The target was the ribosomal processing cysteine protease Prp from Eubacteriales.

Target sequence: MICVRLYFKNYNLYRFRVEGHANYSRHGSDIVCAGVSTLVLTTINSIDAFLDETISINEQDEKKGIIDCTFLERENGVYNAQTTILLKSMVLGLESIEQKYGEYISIKKLKPKDFR

Starting minibinder sequence: GENLSEEEIEKKLKEAEEKMEEILKEAQEKMAEAAKNLSGGDANDAKLRIFAKSLKKLSWFAFLFVRKNKNKKVKRLAFAKAITYMFKLIALLQ

In silico complex, binder last:
């Protein structure tokens, strides 16, 4: 199963993590894994190529085929509107894949808890 | 951003294209071998699996290549080239 974790702060995505192993004996699993990887990596490429975001990716995860991507300005509360739209487009696509292929992908949305 | 001449940009793009072509050629060879060694639905299933793995390889290569290059023109042209090769991979299924 592919696990997608979306990290939100002030209702804005600032980090996402995509990990998990597709069951190799299922064709749907291989195709879903390829589709998810393509969607996520091309979204990062678009932001990197056209916008001035500081993109932090864990290199040890990268070697394992795990995508863990943090947008440093967004982590610090600075939200570029163009980056926001591209990330919303990626989330829409991931949710659409989960809706049709929910046995292969699970999406969790994570927020910091308020504490007094 | 890194300042690069048009010749340096072309050289970097040729490097990326050579690797993407290698991925495409490997996929084509594996699909041809599957068609030779398997029949009917099994051959088609193997081709789809090879396609999925090759698409993932291409997507990761493009991501790493775009990321390692600081020049925005190299990034944009390499990204565009990767999209072209994704289409070429799809065409192998037809």
């Amino acid at each position: 199963m592919i696990c997608v974790r979306l990290y939100f702060k002030n209702y804005n995505l600032y980090r996402f993590r995509v990990e998990g192993h597709a069951n190799y004996s299922r064709h749907g699993s291989d195709i879903v894994c390829a589709g998810v990887s393509t969607l996520v990596l091309t979204t990062i490429n678009s932001i990197d190529a056209f916008l001035d975001e500081t993109i932090s990716i864990n290199e040890q995860d990268e070697k394992k085929g795990i995508i863990d991507c943090t947008f440093l300005e967004r982590e610090n509360g600075v939200y570029n509107a163009q980056t926001t739209i591209l990330l919303k487009s990626m989330v829409l696509g991931l949710e659409s894949i989960e809706q049709k292929y929910g046995e292969y992908i699970s999406i969790k949305k994570l927020k910091p808890k308020d504490f007094r | 951003g890194e300042n690069l001449s048009e010749e340096e940009i072309e050289k970097k793009l040729k490097e990326a294209e050579e690797k993407m072509e290698e991925i495409l050629k490997e996929a084509q060879e594996k699909m041809a071998e599957a068609a030779k060694n398997l029949s009917g639905g099994d051959a088609n299933d193997a081709k789809l699996r090879i396609f999925a793995k090759s698409l993932k390889k291409l997507s990761w290569f493009a991501f790493l290549f775009v990321r390692k290059n600081k020049n925005k023109k190299v990034k944009r042209l390499a990204f565009a080239k990767a999209i072209t090769y994704m289409f070429k991979l799809i065409a192998l299924l037809q």

Every structure here was predicted, and every outcome reflects a computed score for the interface rather than a measurement.

## Step 1: Asp42Glu/Arg49Lys/Lys73Glu/Phe79Leu

The binder first received Asp42Glu/Arg49Lys/Lys73Glu/Phe79Leu, scored above the starting design, and became the template, the design on which further substitutions were made. In helix 3, Phe79 had rested against the target's Thr42 and Asn45, and the smaller leucine kept only Asn45. Binder positions 42 and 73 made no lasting contact, while 49 only grazed the target. These contacts did not explain the gain.

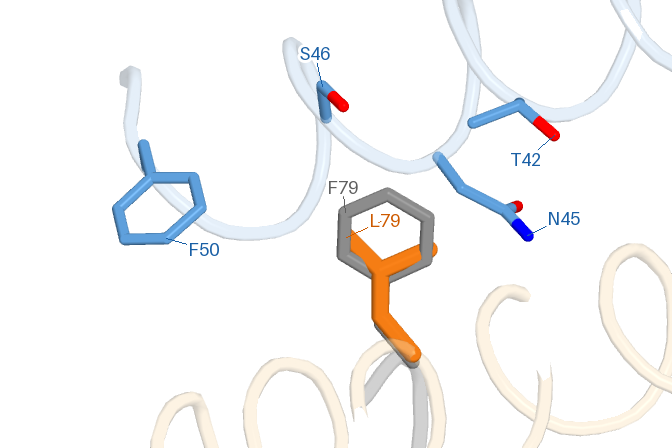
Phe79Leu is shown beside target Thr42, Asn45 and Ser46, with the old side chain gray, the new one orange and target residues blue. Only one of the repeated predictions is pictured each time, with dashes for its possible hydrogen bonds; the discussion ignores those that don't recur across predictions.

## Step 2: Leu55Tyr/Phe63Leu/Leu64Ser/Lys75Met

Leu55Tyr/Phe63Leu/Leu64Ser/Lys75Met scored far below the template, and the variant could not be placed reliably on the target. Consider what had been there. In helix 2, Phe63 had covered the target's hydrophobic Leu41, Ile44 and Ile57, and Leu64 had touched its Glu62. Binder Lys75 had formed a salt bridge with target Asp48. Less hydrophobic surface and a missing charge could both have hurt.

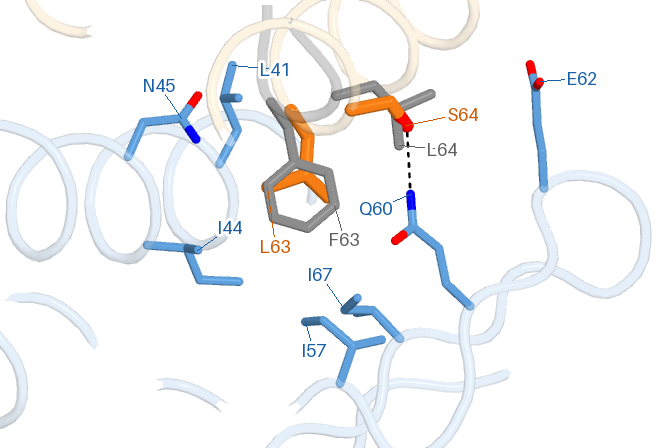
Phe63Leu/Leu64Ser is shown with target Leu41, Ile44, Ile57 and Glu62.

## Step 3: Leu48Ser/Lys72Gln/Lys75Tyr

With Leu48Ser/Lys72Gln/Lys75Tyr, the score fell far below the template's and the pose became uncertain. Both lysines in helix 3 had been engaged: Lys72 hydrogen-bonded to the target backbone at Asp48 and Leu51, and Lys75 paired with the Asp48 side chain. Neutral replacements probably suited this acidic spot poorly.

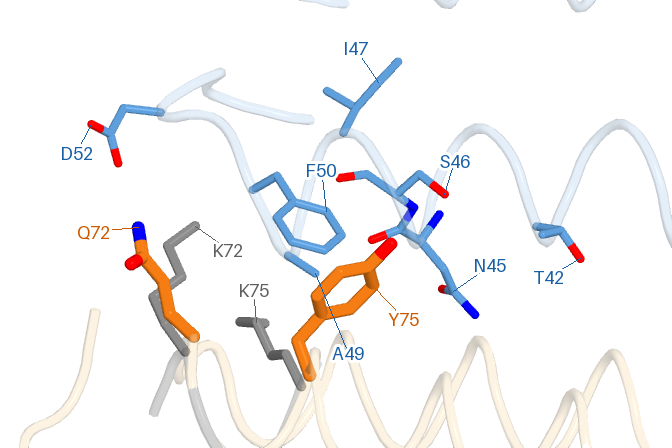
Lys72Gln/Lys75Tyr is overlaid on the template's pose near target Asn45, Ala49 and Asp52.

## Step 4: Asp45Leu/Leu48Phe/Arg67Met/Lys75His

Next came Asp45Leu/Leu48Phe/Arg67Met/Lys75His, which scored far below the template and gave no dependable pose. Binder positions 45 and 48 had made little or no contact, while Arg67 had leaned on target Ile57. Histidine is shorter than lysine and mostly uncharged, so loss of the salt bridge to target Asp48 was again a suspect.

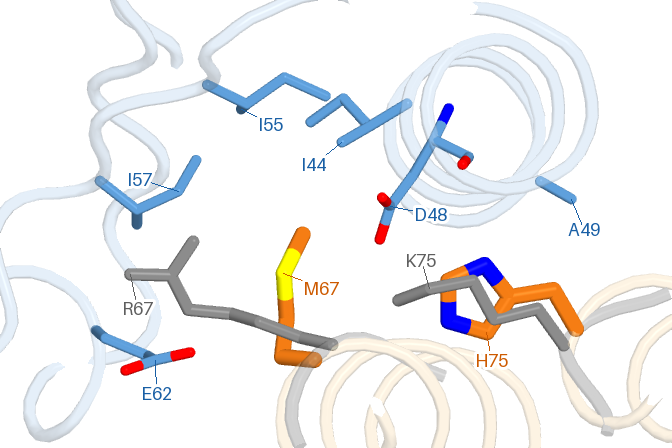
Arg67Met/Lys75His is overlaid on the template's pose beside target Asp48, Ala49 and Ile57.

## Step 5: Ala52Gly/Ala62Gly/Arg67Leu

Ala52Gly/Ala62Gly/Arg67Leu, all in helix 2, landed far below the template, with no trustworthy placement. Binder Ala52 had nestled against target Asp30 and Ile31, and Ala62 had brushed target Asn45. Glycine removes the methyl group and tends to loosen helices, so two together may have unsettled this one. Leucine at 67 may also have altered the contact with target Ile57.

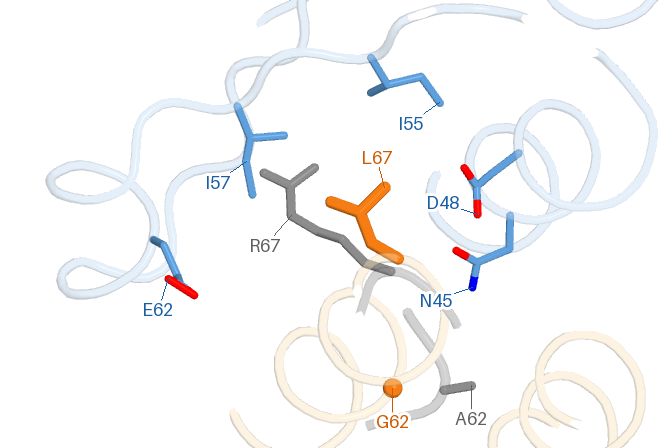
Ala62Gly/Arg67Leu appears with target Asn45, Asp48 and Ile57.

## Step 6: Lys56His/Val66Leu/Arg67Gln/Arg76Lys

The variant Lys56His/Val66Leu/Arg67Gln/Arg76Lys scored below the template. Binder Lys56 had lain against target Cys33 and Ala34. The histidine instead met the target's His21, Ala22 and Tyr24, and hydrogen-bonded to its Tyr24, Ser37 and Glu62 backbone. Gln67 traded packing on target Ile57 for a hydrogen bond to Gln60.

Why might those extra bonds not have paid? Binder Lys76 lacked the arginine's bond to the target's Ala49 backbone, Trp60 lost target Gly65, and Leu64 lost target Glu62. Those losses may have outweighed the gains.

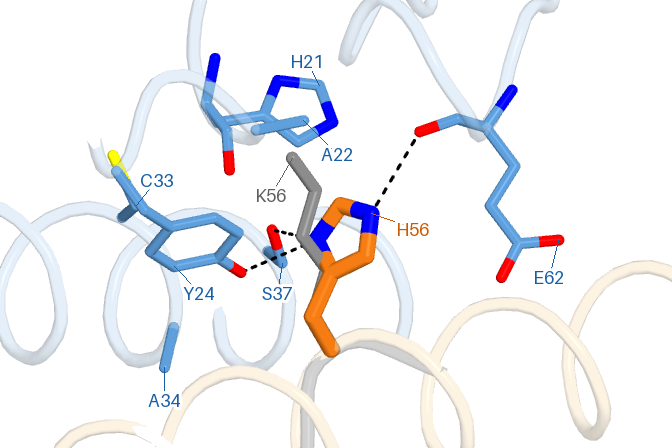
Lys56His is shown among target His21, Tyr24, Cys33, Ser37 and Glu62.

## Step 7: Glu22Gln/Leu48Ser/Val66Leu/Arg67Gln

Glu22Gln/Leu48Ser/Val66Leu/Arg67Gln scored far below the template, and its position on the target was unresolved. Val66 and Arg67 had touched target Asn45 and Ile57, respectively, but the same replacements had allowed a pose in step 6. That cast some suspicion on the polar Ser48 near target Ile31, though nothing isolated its effect.

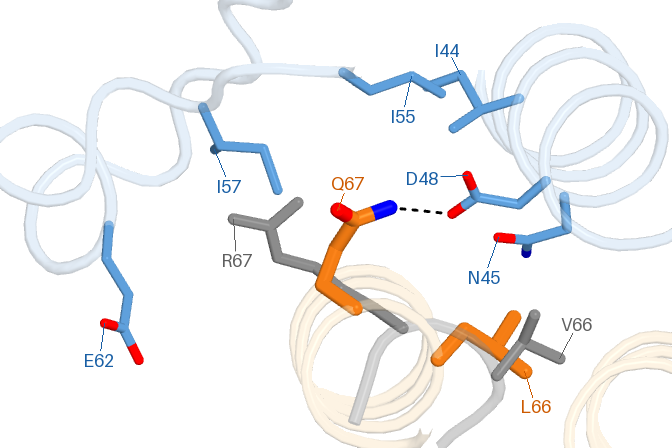
Val66Leu/Arg67Gln appears beside target Asn45, Asp48 and Ile57.

## Step 8: Phe63Tyr/Val66Arg/Lys72Tyr

For Phe63Tyr/Val66Arg/Lys72Tyr, the result was far below the template, without a reliable pose. Tyrosine at 63 may have pushed a hydroxyl into the target's hydrophobic patch around Ile44. Arginine added bulk where Val66 had met target Asn45, and Tyr72 lacked the amino group that had bonded to the target backbone. Any of these could have contributed.

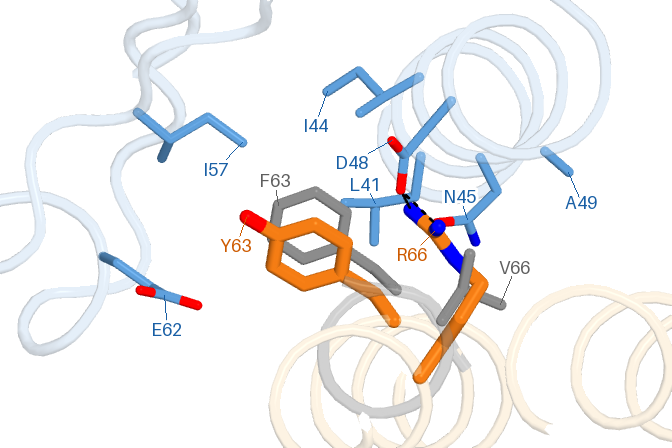
Phe63Tyr/Val66Arg is shown with target Leu41, Ile44, Asn45 and Ile57.

## Step 9: Ala32Glu/Thr84Ala/Phe87Tyr

Ala32Glu/Thr84Ala/Phe87Tyr scored above the template and was carried forward as the new one. Position 32 lay in binder helix 1, and 84 and 87 in helix 3. None held a steady contact with the target before or after. An indirect effect on the binder's fold was possible, but their contacts offered no explanation.

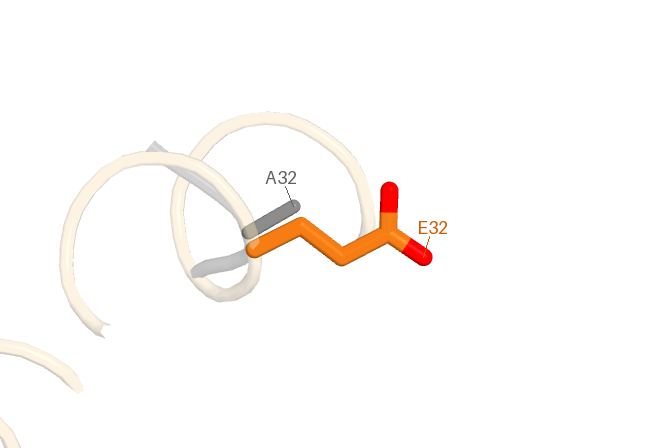
Ala32Glu is shown with no target residue near enough to draw.

## Step 10: Lys12Leu/Leu79Val/Met86Lys

Lys12Leu/Leu79Val/Met86Lys came in below the new template. Binder Leu79 had by now been touching target Asn45 and Ser46, and valine reached only Asn45. Lys86 kept the methionine's contact with target Thr38 and added a hydrogen bond to Thr42, while position 12 stayed out of contact. Valine's shorter reach and weaker helix preference, or the cost of partly burying a charge at 86, may have been responsible.

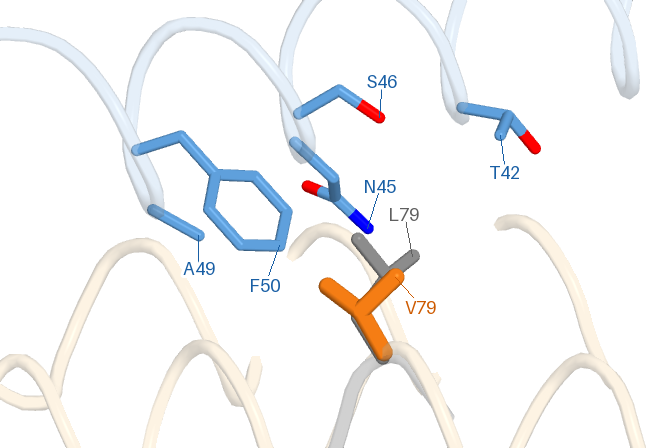
Leu79Val appears with target Thr42, Asn45 and Ser46.

## Step 11: Lys49Trp/Ala52Trp/Trp60Arg/Ala62Ser

With Lys49Trp/Ala52Trp/Trp60Arg/Ala62Ser, the binder scored far below the template. In helix 2, the broad ring of Trp60 had spanned the target's Leu41, Glu62, Gly65 and Ile67, whereas arginine offered only a salt bridge to Glu62. Trp49 reached target Tyr24 and Asp30, position 52 shifted from target Asp30 and Ile31 to Ala34, and Ser62 hydrogen-bonded to target Asn45. These additions apparently could not replace the lost packing.

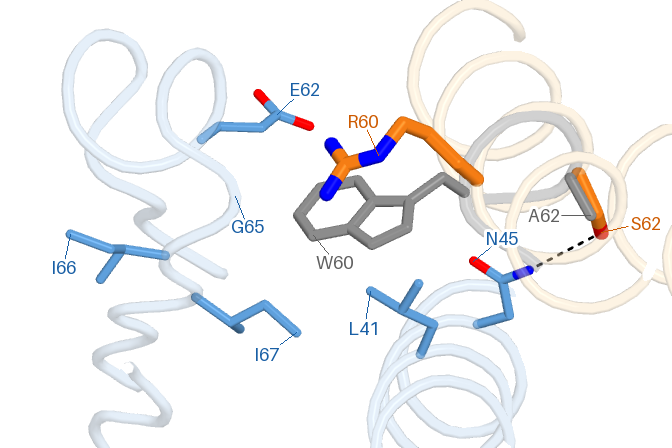
Trp60Arg/Ala62Ser is shown with target Leu41, Asn45, Glu62 and Ile67.

## Step 12: Ala62Val/Arg67Val/Lys72Met/Arg76Ile

Ala62Val/Arg67Val/Lys72Met/Arg76Ile put the score far below the template's and left the pose in doubt. Binder Lys72 and Arg76 had donated hydrogen bonds to the target backbone at Asp48, Ala49 and Leu51, where a helix ends. Carbonyl groups at such an end generally welcome positively charged donors, a role that methionine and isoleucine cannot fill, and this plausibly contributed.

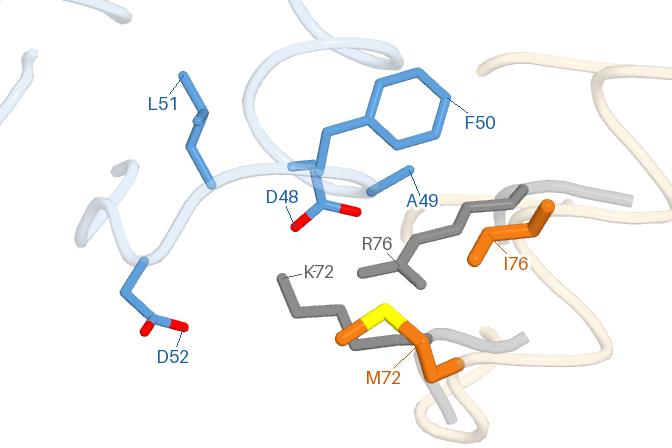
Lys72Met/Arg76Ile appears beside target Asp48, Ala49, Phe50 and Leu51.

## Step 13: Phe51Val/Lys56Thr/Lys72Glu/Lys75Arg

Phe51Val/Lys56Thr/Lys72Glu/Lys75Arg also scored far below the template. Notice that Arg75 preserved the salt bridge to target Asp48, so that bridge alone was not enough. Glu72 lost the backbone hydrogen bonds and only skimmed target Asp48 and Ala49, perhaps repelled by the aspartate. Meanwhile, position 56 moved from target Cys33 to Tyr24, and position 51 remained out of contact.

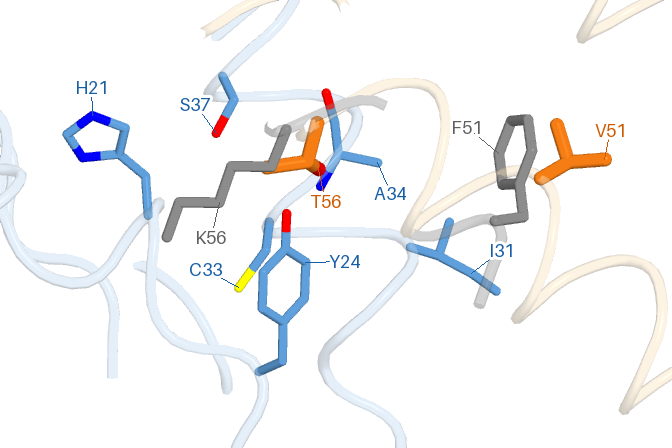
Phe51Val/Lys56Thr is shown with target Tyr24, Ile31 and Cys33.

## Step 14: Lys53Met/Trp60Glu/Leu64Asn/Arg67Phe

The score for Lys53Met/Trp60Glu/Leu64Asn/Arg67Phe was far below the template's. Glu60 gave up target Gly65 and Ile67 and set a negative charge beside target Glu62, a likely penalty. Binder Phe63 also lost target Ile57. There were gains: Met53 met target Tyr24, Asn64 hydrogen-bonded to target Gln60 and Glu62, and Phe67 extended to target Asp48 and Ile55. As in step 11, new contacts did not rescue a variant lacking Trp60.

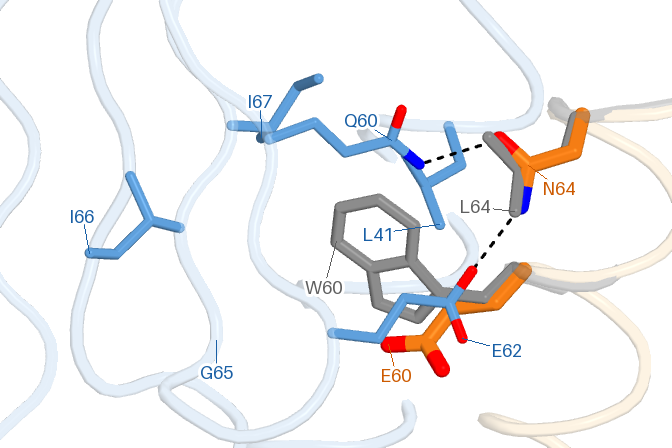
Trp60Glu/Leu64Asn appears with target Leu41, Gln60, Glu62 and Ile67.

## Step 15: Leu55Ile/Lys72Arg/Lys75Glu/Leu79Tyr

Leu55Ile/Lys72Arg/Lys75Glu/Leu79Tyr scored far below the template and yielded no credible arrangement of the complex. Glu75 reversed the charge that had paired with target Asp48, making repulsion a reasonable guess. Tyrosine may also have fitted poorly where Leu79 had met target Asn45 and Ser46, although the starting design had accommodated a phenylalanine there.

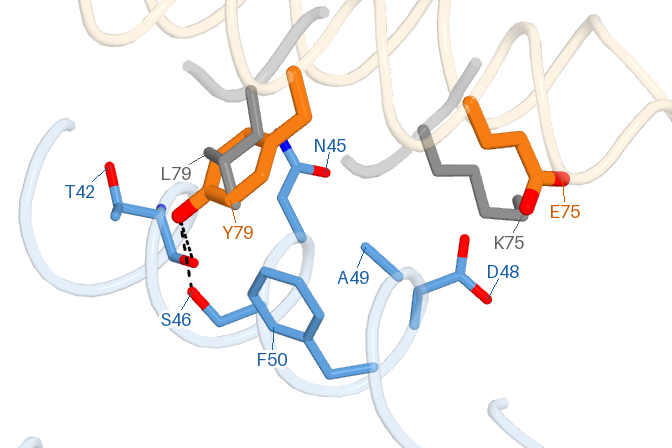
Lys75Glu/Leu79Tyr is shown beside target Asn45, Ser46 and Asp48.

## Step 16: Leu48Ser/Ser59Phe/Trp60His/Arg76Lys

Leu48Ser/Ser59Phe/Trp60His/Arg76Lys dropped the score far below the template's. Ser48 only brushed target Ile31, and His60 scarcely reached target Leu41 and Glu62. Phe59 still touched target Thr38 but lacked the serine's hydrogen bond, and binder Met86 lost that threonine too. Lys76 again missed the bond to the target's Ala49 backbone. With every substituted position giving something up, no single cause stood out.

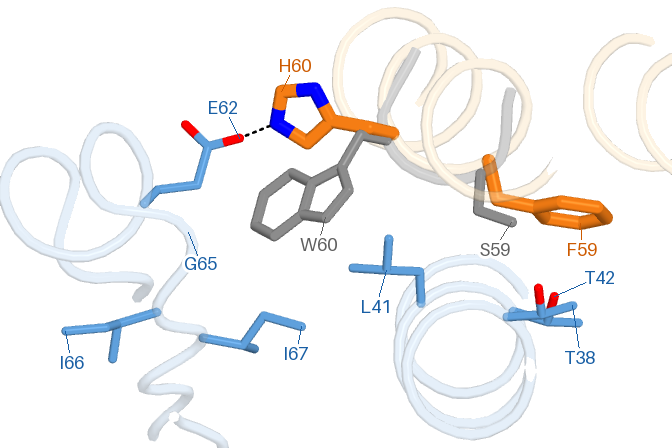
Ser59Phe/Trp60His appears with target Thr38, Leu41 and Glu62.

## What the predictions favored

The best design was the template from step 9, which scored far above the start and carried Ala32Glu/Asp42Glu/Arg49Lys/Lys73Glu/Phe79Leu/Thr84Ala/Phe87Tyr.

Final sequence: GENLSEEEIEKKLKEAEEKMEEILKEAQEKMEEAAKNLSGGEANDAKLKIFAKSLKKLSWFAFLFVRKNKNKEVKRLALAKAIAYMYKLIALLQ

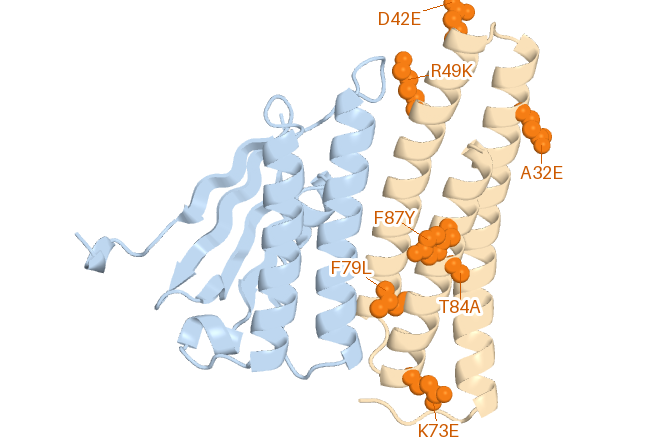
The final complex is shown with the target pale blue, the binder pale orange and side chains that differ from the start as orange spheres.

Its confidently predicted interface rested on helices 2 and 3. Because substitutions always came in groups, the preferences at single positions remained inferences.

On binder helix 2, the predictions favored large aromatic rings: Trp60 across target Leu41, Glu62, Gly65 and Ile67, and Phe63 over target Leu41, Ile44 and Ile57. Supporting them were a small hydrogen-bonding Ser59 at target Thr38, nonpolar Leu48 and Ala52 at target Ile31, and a long Arg67 at target Ile57.

On helix 3, they favored positive side chains, with Lys75 pairing with target Asp48, and Lys72 and Arg76 bonding to the nearby target backbone. Nonpolar Leu79 and Met86 added packing along the same target helix.

The predictions disfavored variants that shrank the aromatic pair, removed those positive charges, put glycines in helix 2, or placed acids near target Asp48 or Glu62. Both improvements left the aromatic pair and those basic residues intact.